Editing a minibinder against a Microbacteriaceae N-acetyltransferase

The site on this N-acetyltransferase from Microbacteriaceae posed a problem of mixed chemistry. Leucine, proline and methionine side chains lay close to strands bearing charges of both signs, so a binder had to cover greasy surface while accommodating polar groups that are costly to strip of water. Nothing here was measured: every structure and every outcome is a computed prediction.

The target sequence: MRPLEHMFESRATTQPARRRGGEDGRMSDATVIPNEQAHHYDLTLDGKVIGHINYRDDGDRRVILHTKVDDDQTGQGYGTKLIVAALDDIRAKGKRAVTLCPMATAYVTKHDGYRDIVDPPHVLDS

The starting binder, 64 residues long: NMTKKEKFYYNQLKALLKFMKPKSEKEFKEVMDQYFENLEDEKIKNKMAKKAREVFLEIKKEQQ

Structure prediction before any mutation:
Amino acid sequence: MRPLEHMFESRATTQPARRRGGEDGRMSDATVIPNEQAHHYDLTLDGKVIGHINYRDDGDRRVILHTKVDDDQTGQGYGTKLIVAALDDIRAKGKRAVTLCPMATAYVTKHDGYRDIVDPPHVLDS
Amino acid sequence: NMTKKEKFYYNQLKALLKFMKPKSEKEFKEVMDQYFENLEDEKIKNKMAKKAREVFLEIKKEQQ
């Protein structure tokens, strides 16, 4: 009687256990997925992209250019979710971040949790 | 005169334009439309649009 033991095996399959937090938990299920080919971070809900960050890399710096959340999805913290996920990914990749869009810059100005990886825009002069 | 907040946006716009290096009016407008899409303060938006055009023209002069 152990059909659920393998659900806690983090080495084999890690995804399914978290998705079971309720079949109608859509707002909590929006995820940010890196799309390196498109130079995006995509915010995805139910298989649909509902927002994104555009970036351009400059050496070891990832320059955040634009943050967009679809108009019918605004007001739910998704812009912040995108920005945090992007900054977390940039840190995980050992890169630096430069913000050249208002939403991302407002975030890093108000919160100091990413001060270790954020460079000012003038570093791009070369 | 620019406030401290306005000067911050101006420096960001200048860095953006120097980084993107738009070569035409069309490219400049595309960069600006993207940048201003998320800026909700209409006073800052209107003022910075004027400043951005000045920066674009200066950058083009420097490329001659």
């Amino acid at each position: 009687m152990r059909p659920l033991e393998h659900m806690f095996e983090s080495r084999a399959t890690t995804q399914p256990a978290r998705r079971r937090g309720g079949e109608d938990g859509r707002m909590s299920d929006a995820t940010v997925i890196p799309n390196e080919q498109a130079h995006h971070y995509d915010l995805t809900l139910d298989g649909k992209v509902i927002g994104h960050i555009n970036y351009r890399d400059d050496g070891d710096r990832r320059v955040i250019l634009h943050t967009k959340v679809d108009d019918d999805q605004t007001g739910q913290g998704y812009g912040t979710k995108l920005i945090v996920a992007a900054l977390d990914d940039i840190r995980a990749k050992g890169k630096r971040a430069v913000t050249l869009c208002p939403m991302a810059t407002a975030y890093v100005t108000k919160h100091d949790g990413y001060r270790d990886i954020v460079d000012p825009p003038h570093v791009l002069d070369s | 005169n620019m406030t401290k907040k306005e000067k911050f946006y101006y420096n960001q716009l200048k860095a953006l334009l120097k980084f993107m290096k738009p070569k035409s009016e069309k490219e400049f407008k595309e960069v600006m439309d993207q940048y201003f899409e998320n800026l909700e303060d209409e006073k800052i938006k209107n003022k910075m649009a004027k400043k951005a055009r000045e920066v674009f023209l200066e950058i083009k002069k420097e490329q001659q």

In the starting model, the binder's first helix ran past target Thr105, Pro102 and Leu100 to the strands carrying Arg56 and Leu65. Its second helix and the following loop met the target around His66, Lys68 and Met103. Each candidate was made from, and compared with, the best design so far, called the baseline.

1. With Q12F, the predicted affinity of the binder for the target fell. Gln12, on the binder's first helix, had rested against target Leu100 and Cys101 while hydrogen bonding to Thr105 and the backbone of Thr99. Phenylalanine covered the same area and reached target Pro102, but could make neither bond. Binder Phe8, Leu16 and Tyr35 also lost contacts, suggesting that the ring fitted at its neighbours' expense.

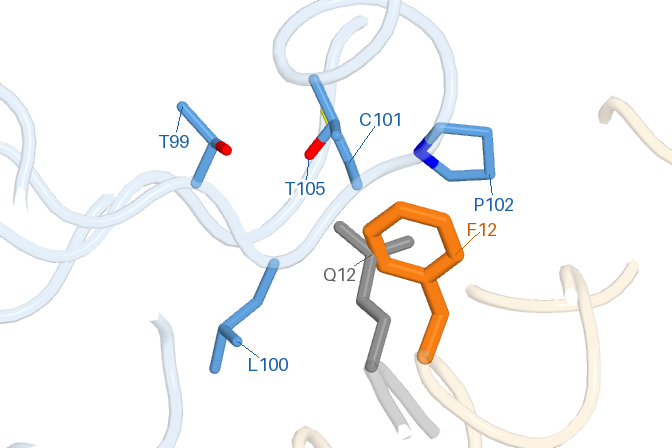
Q12F beside target Thr99, Leu100, Cys101, Pro102 and Thr105, with the old side chain gray, the new one orange and target residues blue. These views use one predicted model apiece and draw its polar contacts as dashes; the discussion ignores those that don't recur across predictions.

2. For L16D with N38W, the predicted call was greatly reduced binding. Binder Leu16, on the first helix, had touched target Leu100, while Asn38, in the binder's loop, had bonded to the backbone of target Thr67 and lain against Met103. The variant could not be placed reliably, so its contacts were unknown. A carboxylate facing a leucine was a plausible cost, though the edits were not separated here.

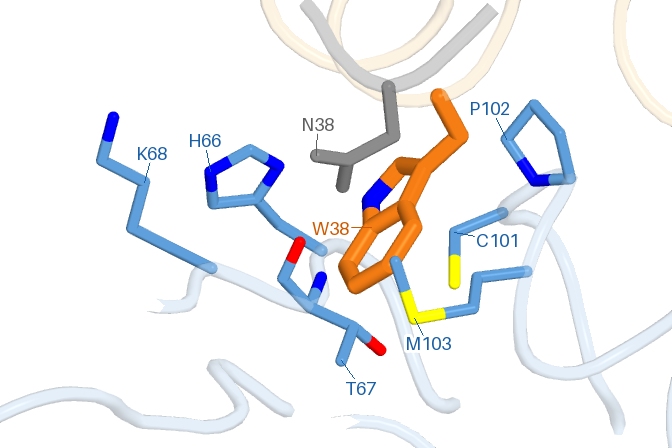
N38W, with the variant laid onto the earlier design's pose, near target His66, Thr67, Lys68 and Met103.

3. The short version for Q12F with N38S: binding was predicted to be worse. Binder Phe12 again exchanged hydrogen bonds for nonpolar contact. The shorter Ser38 lost the bond to target Thr67 and only grazed Pro102, and binder Tyr35 came away from target Cys101 and Pro102. Serine did not rescue the phenylalanine, but its own effect remained unclear.

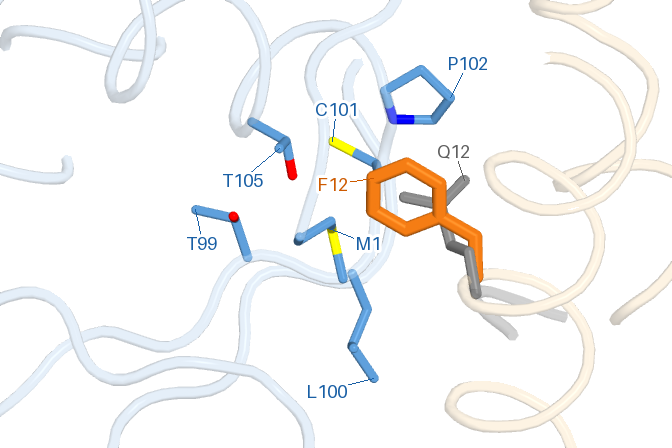
Q12F, with the old binder laid onto the new pose, near target Thr99, Leu100, Pro102 and Thr105.

4. F19Y, M20V and K60L together were a predicted impairment. Phe19, on the binder's first helix, had nestled among target Arg56, Asp58, Val63, Leu65, Leu100 and Leu124. Tyrosine kept that seat and hydrogen bonded to Asp58. Binder Met20, however, had reached target Arg56 and Leu65, whereas valine scarcely brushed Leu65. Position 60, on the binder's third helix, made no lasting contact either way. Lost methionine packing or a partly buried hydroxyl could have outweighed the new bond.

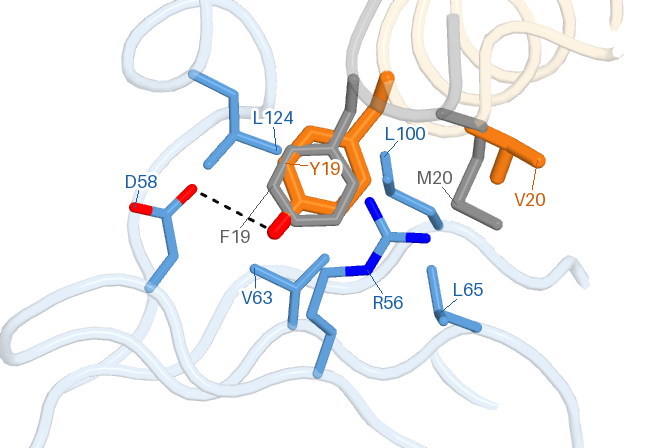
F19Y and M20V among target Arg56, Asp58, Val63, Leu65, Leu100 and Leu124.

5. The A15W variant showed better predicted binding and became the baseline. Ala15, on the binder's first helix, had only just reached target Leu100 and Pro121. The broad indole lay across target Pro121, His122 and Asp125. Covering that surface apparently repaid some losses elsewhere, including the bond from binder Gln12 to the backbone of target Thr99.

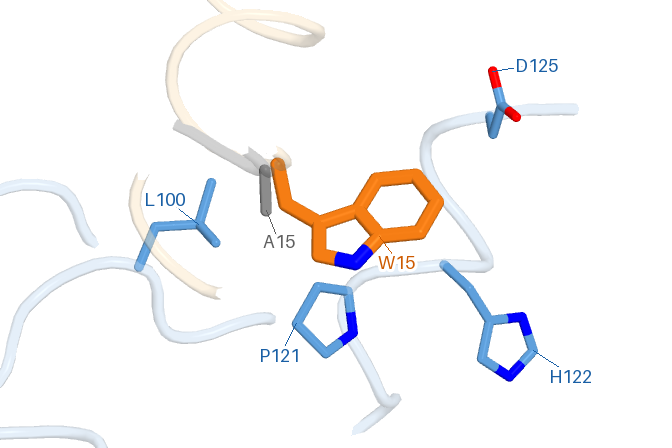
A15W, with the old binder laid onto the new pose, near target Leu100, Pro121, His122 and Asp125.

6. With K5E, F19Q and E40I, modelled affinity dropped. Binder positions 5, on the first helix, and 40, in the loop, had no consistent target partner before or after. Gln19 made a backbone hydrogen bond with target Arg56 and still touched Leu65 and Leu124, but gave up Asp58, Val63 and Leu100. Replacing a ring with an amide in this largely nonpolar pocket was the likeliest cost, although the charge changes could have contributed.

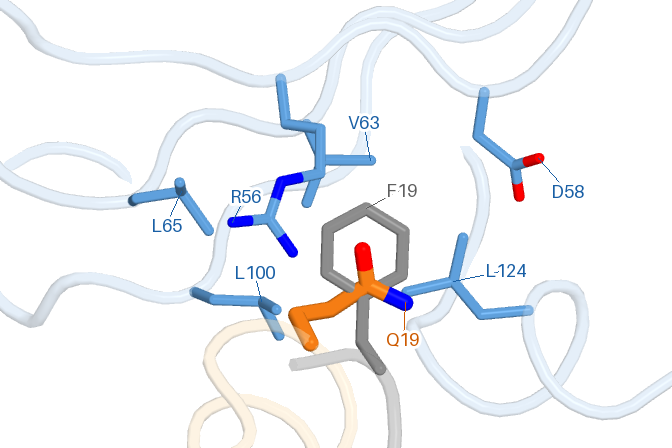
F19Q among target Arg56, Asp58, Val63, Leu65, Leu100 and Leu124.

7. For L13M with I59V, the prediction was enhanced binding, and both edits joined Trp15 in the baseline. Neither position, on the binder's first and third helices respectively, held a steady target contact before or after. Elsewhere, binder Lys18 gained a salt bridge to target Asp125 and binder Asn38 settled against target Thr67 and Pro102, while contacts with target His66 and Cys101 thinned. The helices may have repacked, but the contacts gave no direct explanation and could not credit either edit.

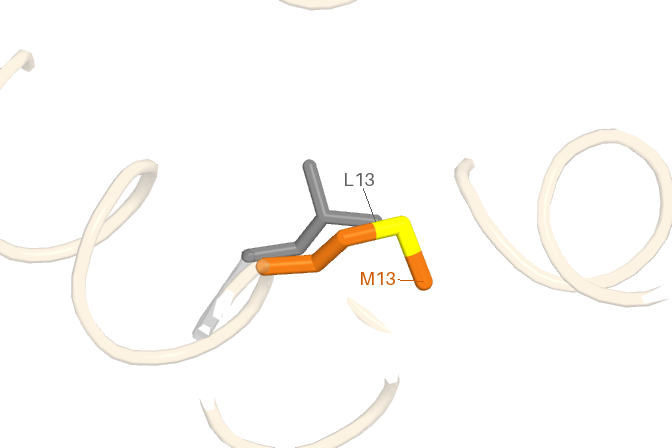
L13M, with no target residue close enough to be drawn.

8. In short, W15A with K18R was expected to bind worse. Alanine surrendered the indole's coverage of target Pro121, His122 and Asp125, leaving only glancing contact with Leu100 and Pro121. One turn along the binder's helix, Arg18 preserved the salt bridge to target Asp125. That pointed to the missing tryptophan, in keeping with candidate 5, without clearing the arginine.

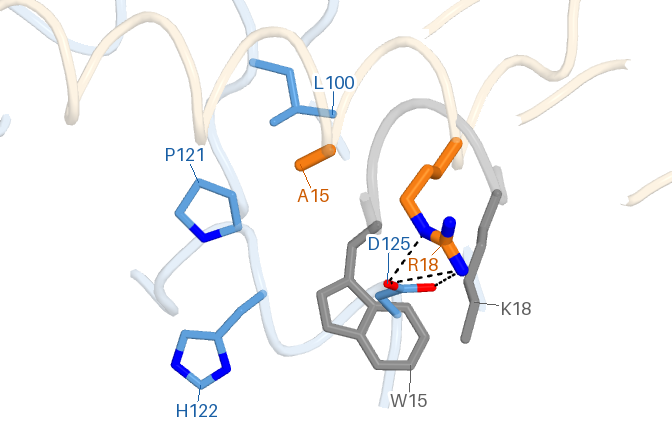
W15A and K18R beside target Leu100, Pro121, His122 and Asp125.

9. W15L, Y35H and E37R were a predicted wash and were not kept. Binder Leu15 met target Leu100 and Pro121 in place of the indole's patch, and His35, on the second helix, touched target Pro102 as tyrosine had. In the binder's loop, Glu37 had bonded to target His66 and paired with Lys68, whereas arginine paired with target Asp71. The whole pose shifted, so gains and losses may have cancelled in a somewhat different fit.

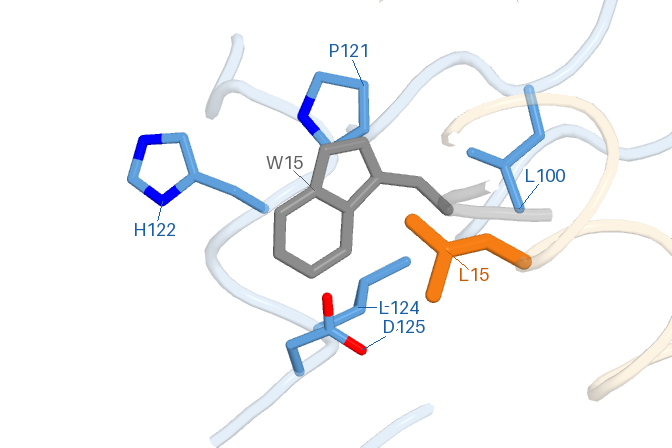
W15L near target Leu100, Pro121, His122, Leu124 and Asp125.

10. The N38W variant showed poorer computed binding. Tryptophan retained the bond to the backbone of target Thr67 and the contact with Met103, but traded packing against Thr67 and Pro102 for Val69. Binder Glu37 ended up near the like charge of target Asp71, and binder Lys18 lost its salt bridge. The bulky ring seemed to be accommodated at a cost elsewhere.

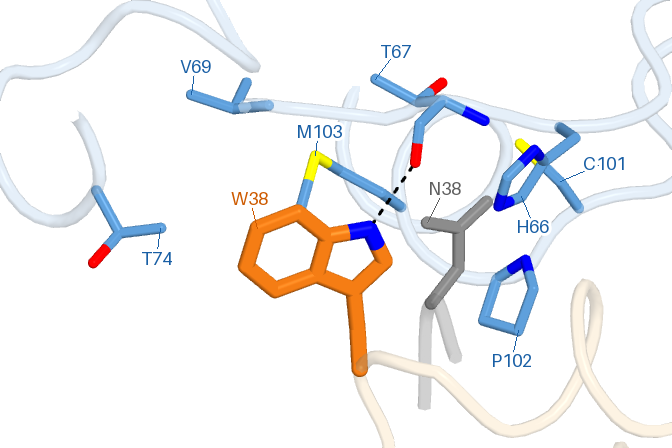
N38W near target Thr67, Val69, Pro102 and Met103.

11. With N38M, predicted affinity stayed about where it was, and the baseline kept asparagine. Methionine gave up the bond to target Thr67 and lay along Lys68, Val69 and Met103, while binder Gln34 and Glu37 regained contacts with target His66. A flexible nonpolar chain apparently could make up for that hydrogen bond.

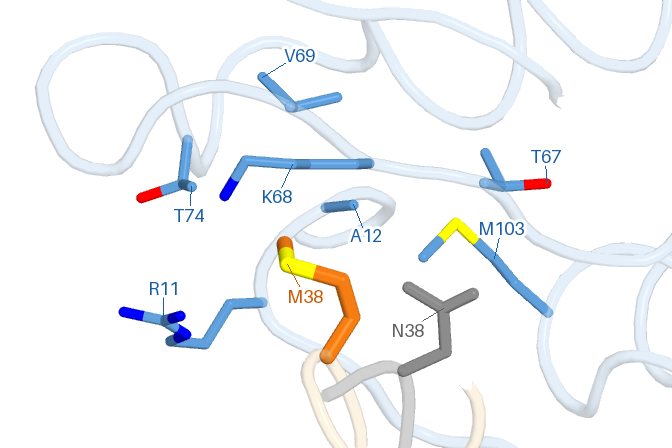
N38M, with the old binder laid onto the new pose, near target Thr67, Lys68, Val69 and Met103.

12. For F8Y, the predicted call was sharply reduced binding. Both rings, on the binder's first helix, leaned on target Thr105. Binder Gln12 gained packing and a hydrogen bond with target Cys101, while the bridge from binder Lys18 to target Asp125 disappeared. The added hydroxyl may have been buried without a partner, but the contacts did not explain so large a drop.

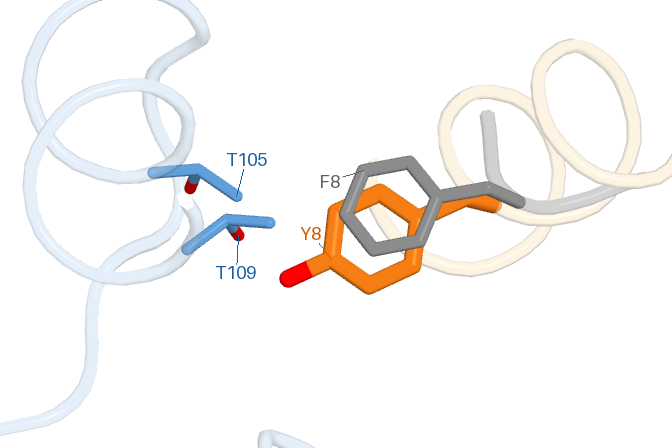
F8Y beside target Thr105 and Thr109.

13. The short version for Y35F with E37Q: little predicted change, and neither edit was carried forward. Binder Phe35 stayed against target Pro102 without the hydroxyl. Binder Gln37 lost the salt bridge to target Lys68, but still touched it and still bonded to His66. Neither the hydroxyl nor the charge looked essential, though small rearrangements around target Pro102 could have masked opposing effects.

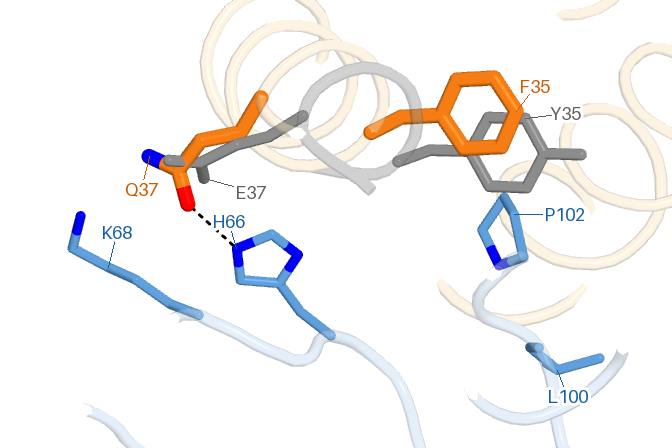
E37Q and Y35F near target His66, Lys68, Leu100 and Pro102.

14. Q12M, N38Y and L39R amounted to a severe predicted impairment. Binder Met12 touched target Leu100, Pro102 and Thr105, but lacked glutamine's bond to Thr105. Tyr38 found no stable partner, forfeiting asparagine's hold on target Thr67, Pro102 and Met103. Next to it in the binder's loop, Leu39 had rested on target Pro102, whereas arginine touched target Arg2. A loosened loop was a reasonable reading, though no single edit could be blamed.

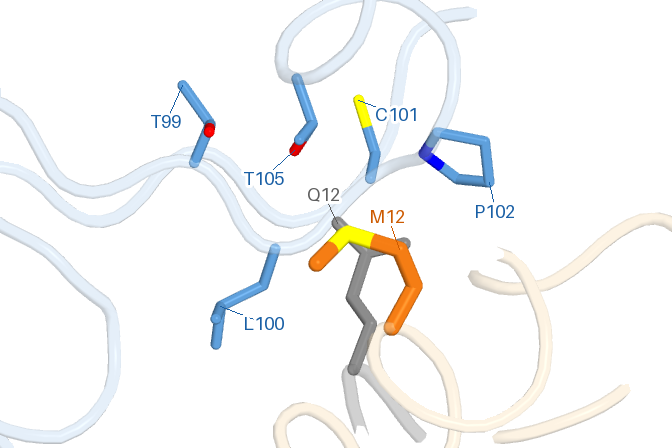
Q12M beside target Thr99, Leu100, Cys101, Pro102 and Thr105.

15. The variant with Q12I, W15A and N38H showed better modelled binding and became the baseline. Binder Ile12 lost the bond to target Thr105 but fitted against Leu100, Cys101, Pro102 and Thr105, the partners phenylalanine had found, perhaps with less crowding. Binder His38 bonded to the backbone of target Val69 instead of Thr67 and lay against Val69 and Met103. Binder Ala15 kept only target Pro121, binder Phe8 gained target Ala106, and binder Glu37 drew near the like-charged target Asp71. Since tryptophan had helped earlier, Ile12, His38 or both presumably outweighed its removal, but none of the edits was isolated on this baseline.

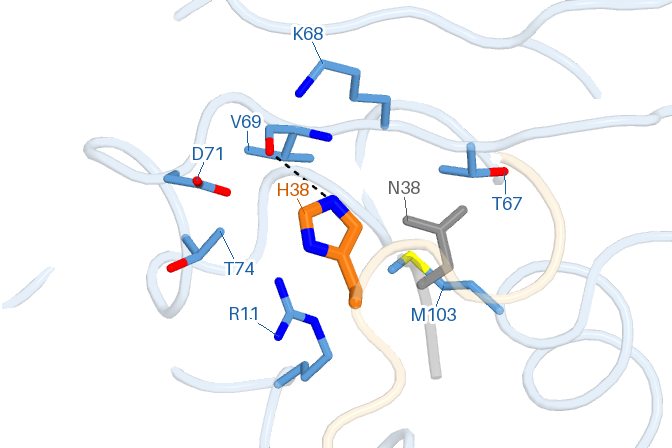
N38H, with the old binder laid onto the new pose, near target Thr67, Val69, Asp71 and Met103.

16. With F19Q alone, predicted affinity fell. Glutamine made a backbone hydrogen bond with target Arg56, but of the ring's packing partners it kept only Leu100, and binder Met20 slipped off target Arg56. This isolated the edit suspected in candidate 6 and supported the inference that the pocket needed filling more than it needed a polar bond.

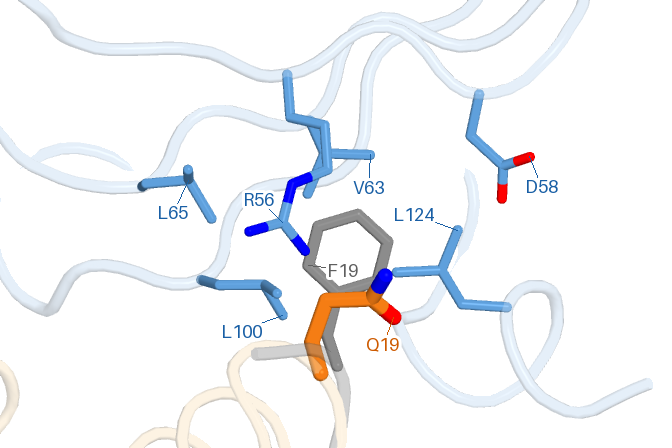
F19Q beside target Arg56, Asp58, Val63, Leu65, Leu100 and Leu124.

The best design overall was candidate 15, which differed from the start by Q12I, L13M, N38H and I59V, position 15 having returned to alanine. It was predicted to bind far better than the starting design, and its interface was modelled with confidence.

The final sequence: NMTKKEKFYYNIMKALLKFMKPKSEKEFKEVMDQYFEHLEDEKIKNKMAKKAREVFLEVKKEQQ

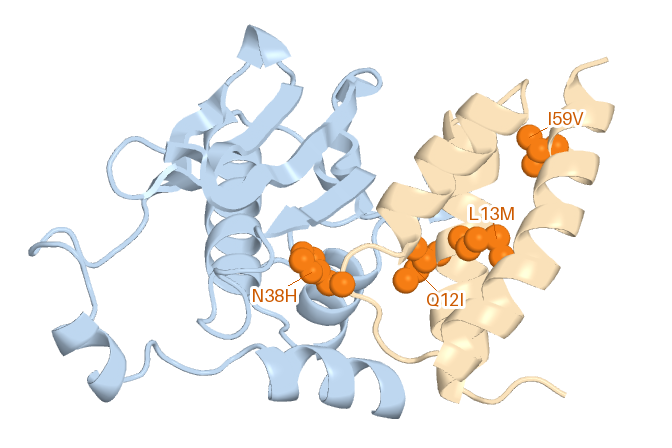
The whole final complex, with the target pale blue, the binder pale orange and the side chains that differ from the start as orange spheres.

On this target, the predictions favored a largely nonpolar face on the binder's first helix. Phe19 filled the pocket around target Val63, Leu65, Leu100 and Leu124, flanked by binder Leu16 and Met20, while Phe8, Tyr9 and Ile12 covered the region around target Pro102 and Thr105. Tryptophan at binder position 15 helped on its own but was dispensable in the best combination. The salt bridge from binder Lys18 to target Asp125 appeared with one gain and vanished with two setbacks, which made it look worth keeping.

In the binder's second helix and loop, the predictions favored a ring at position 35 against target Pro102 and a polar residue at 37, whose charge seemed negotiable. Position 38 did best with a medium-sized side chain that reached target Met103: asparagine and methionine were comparable, and histidine belonged to the best design. The predictions argued against tyrosine at binder position 8, phenylalanine at 12, glutamine at 19 and tryptophan at 38, each tested alone. Aspartate at 16, valine at 20, tyrosine at 38 and arginine at 39 also looked worth avoiding, on the weaker evidence of combined edits.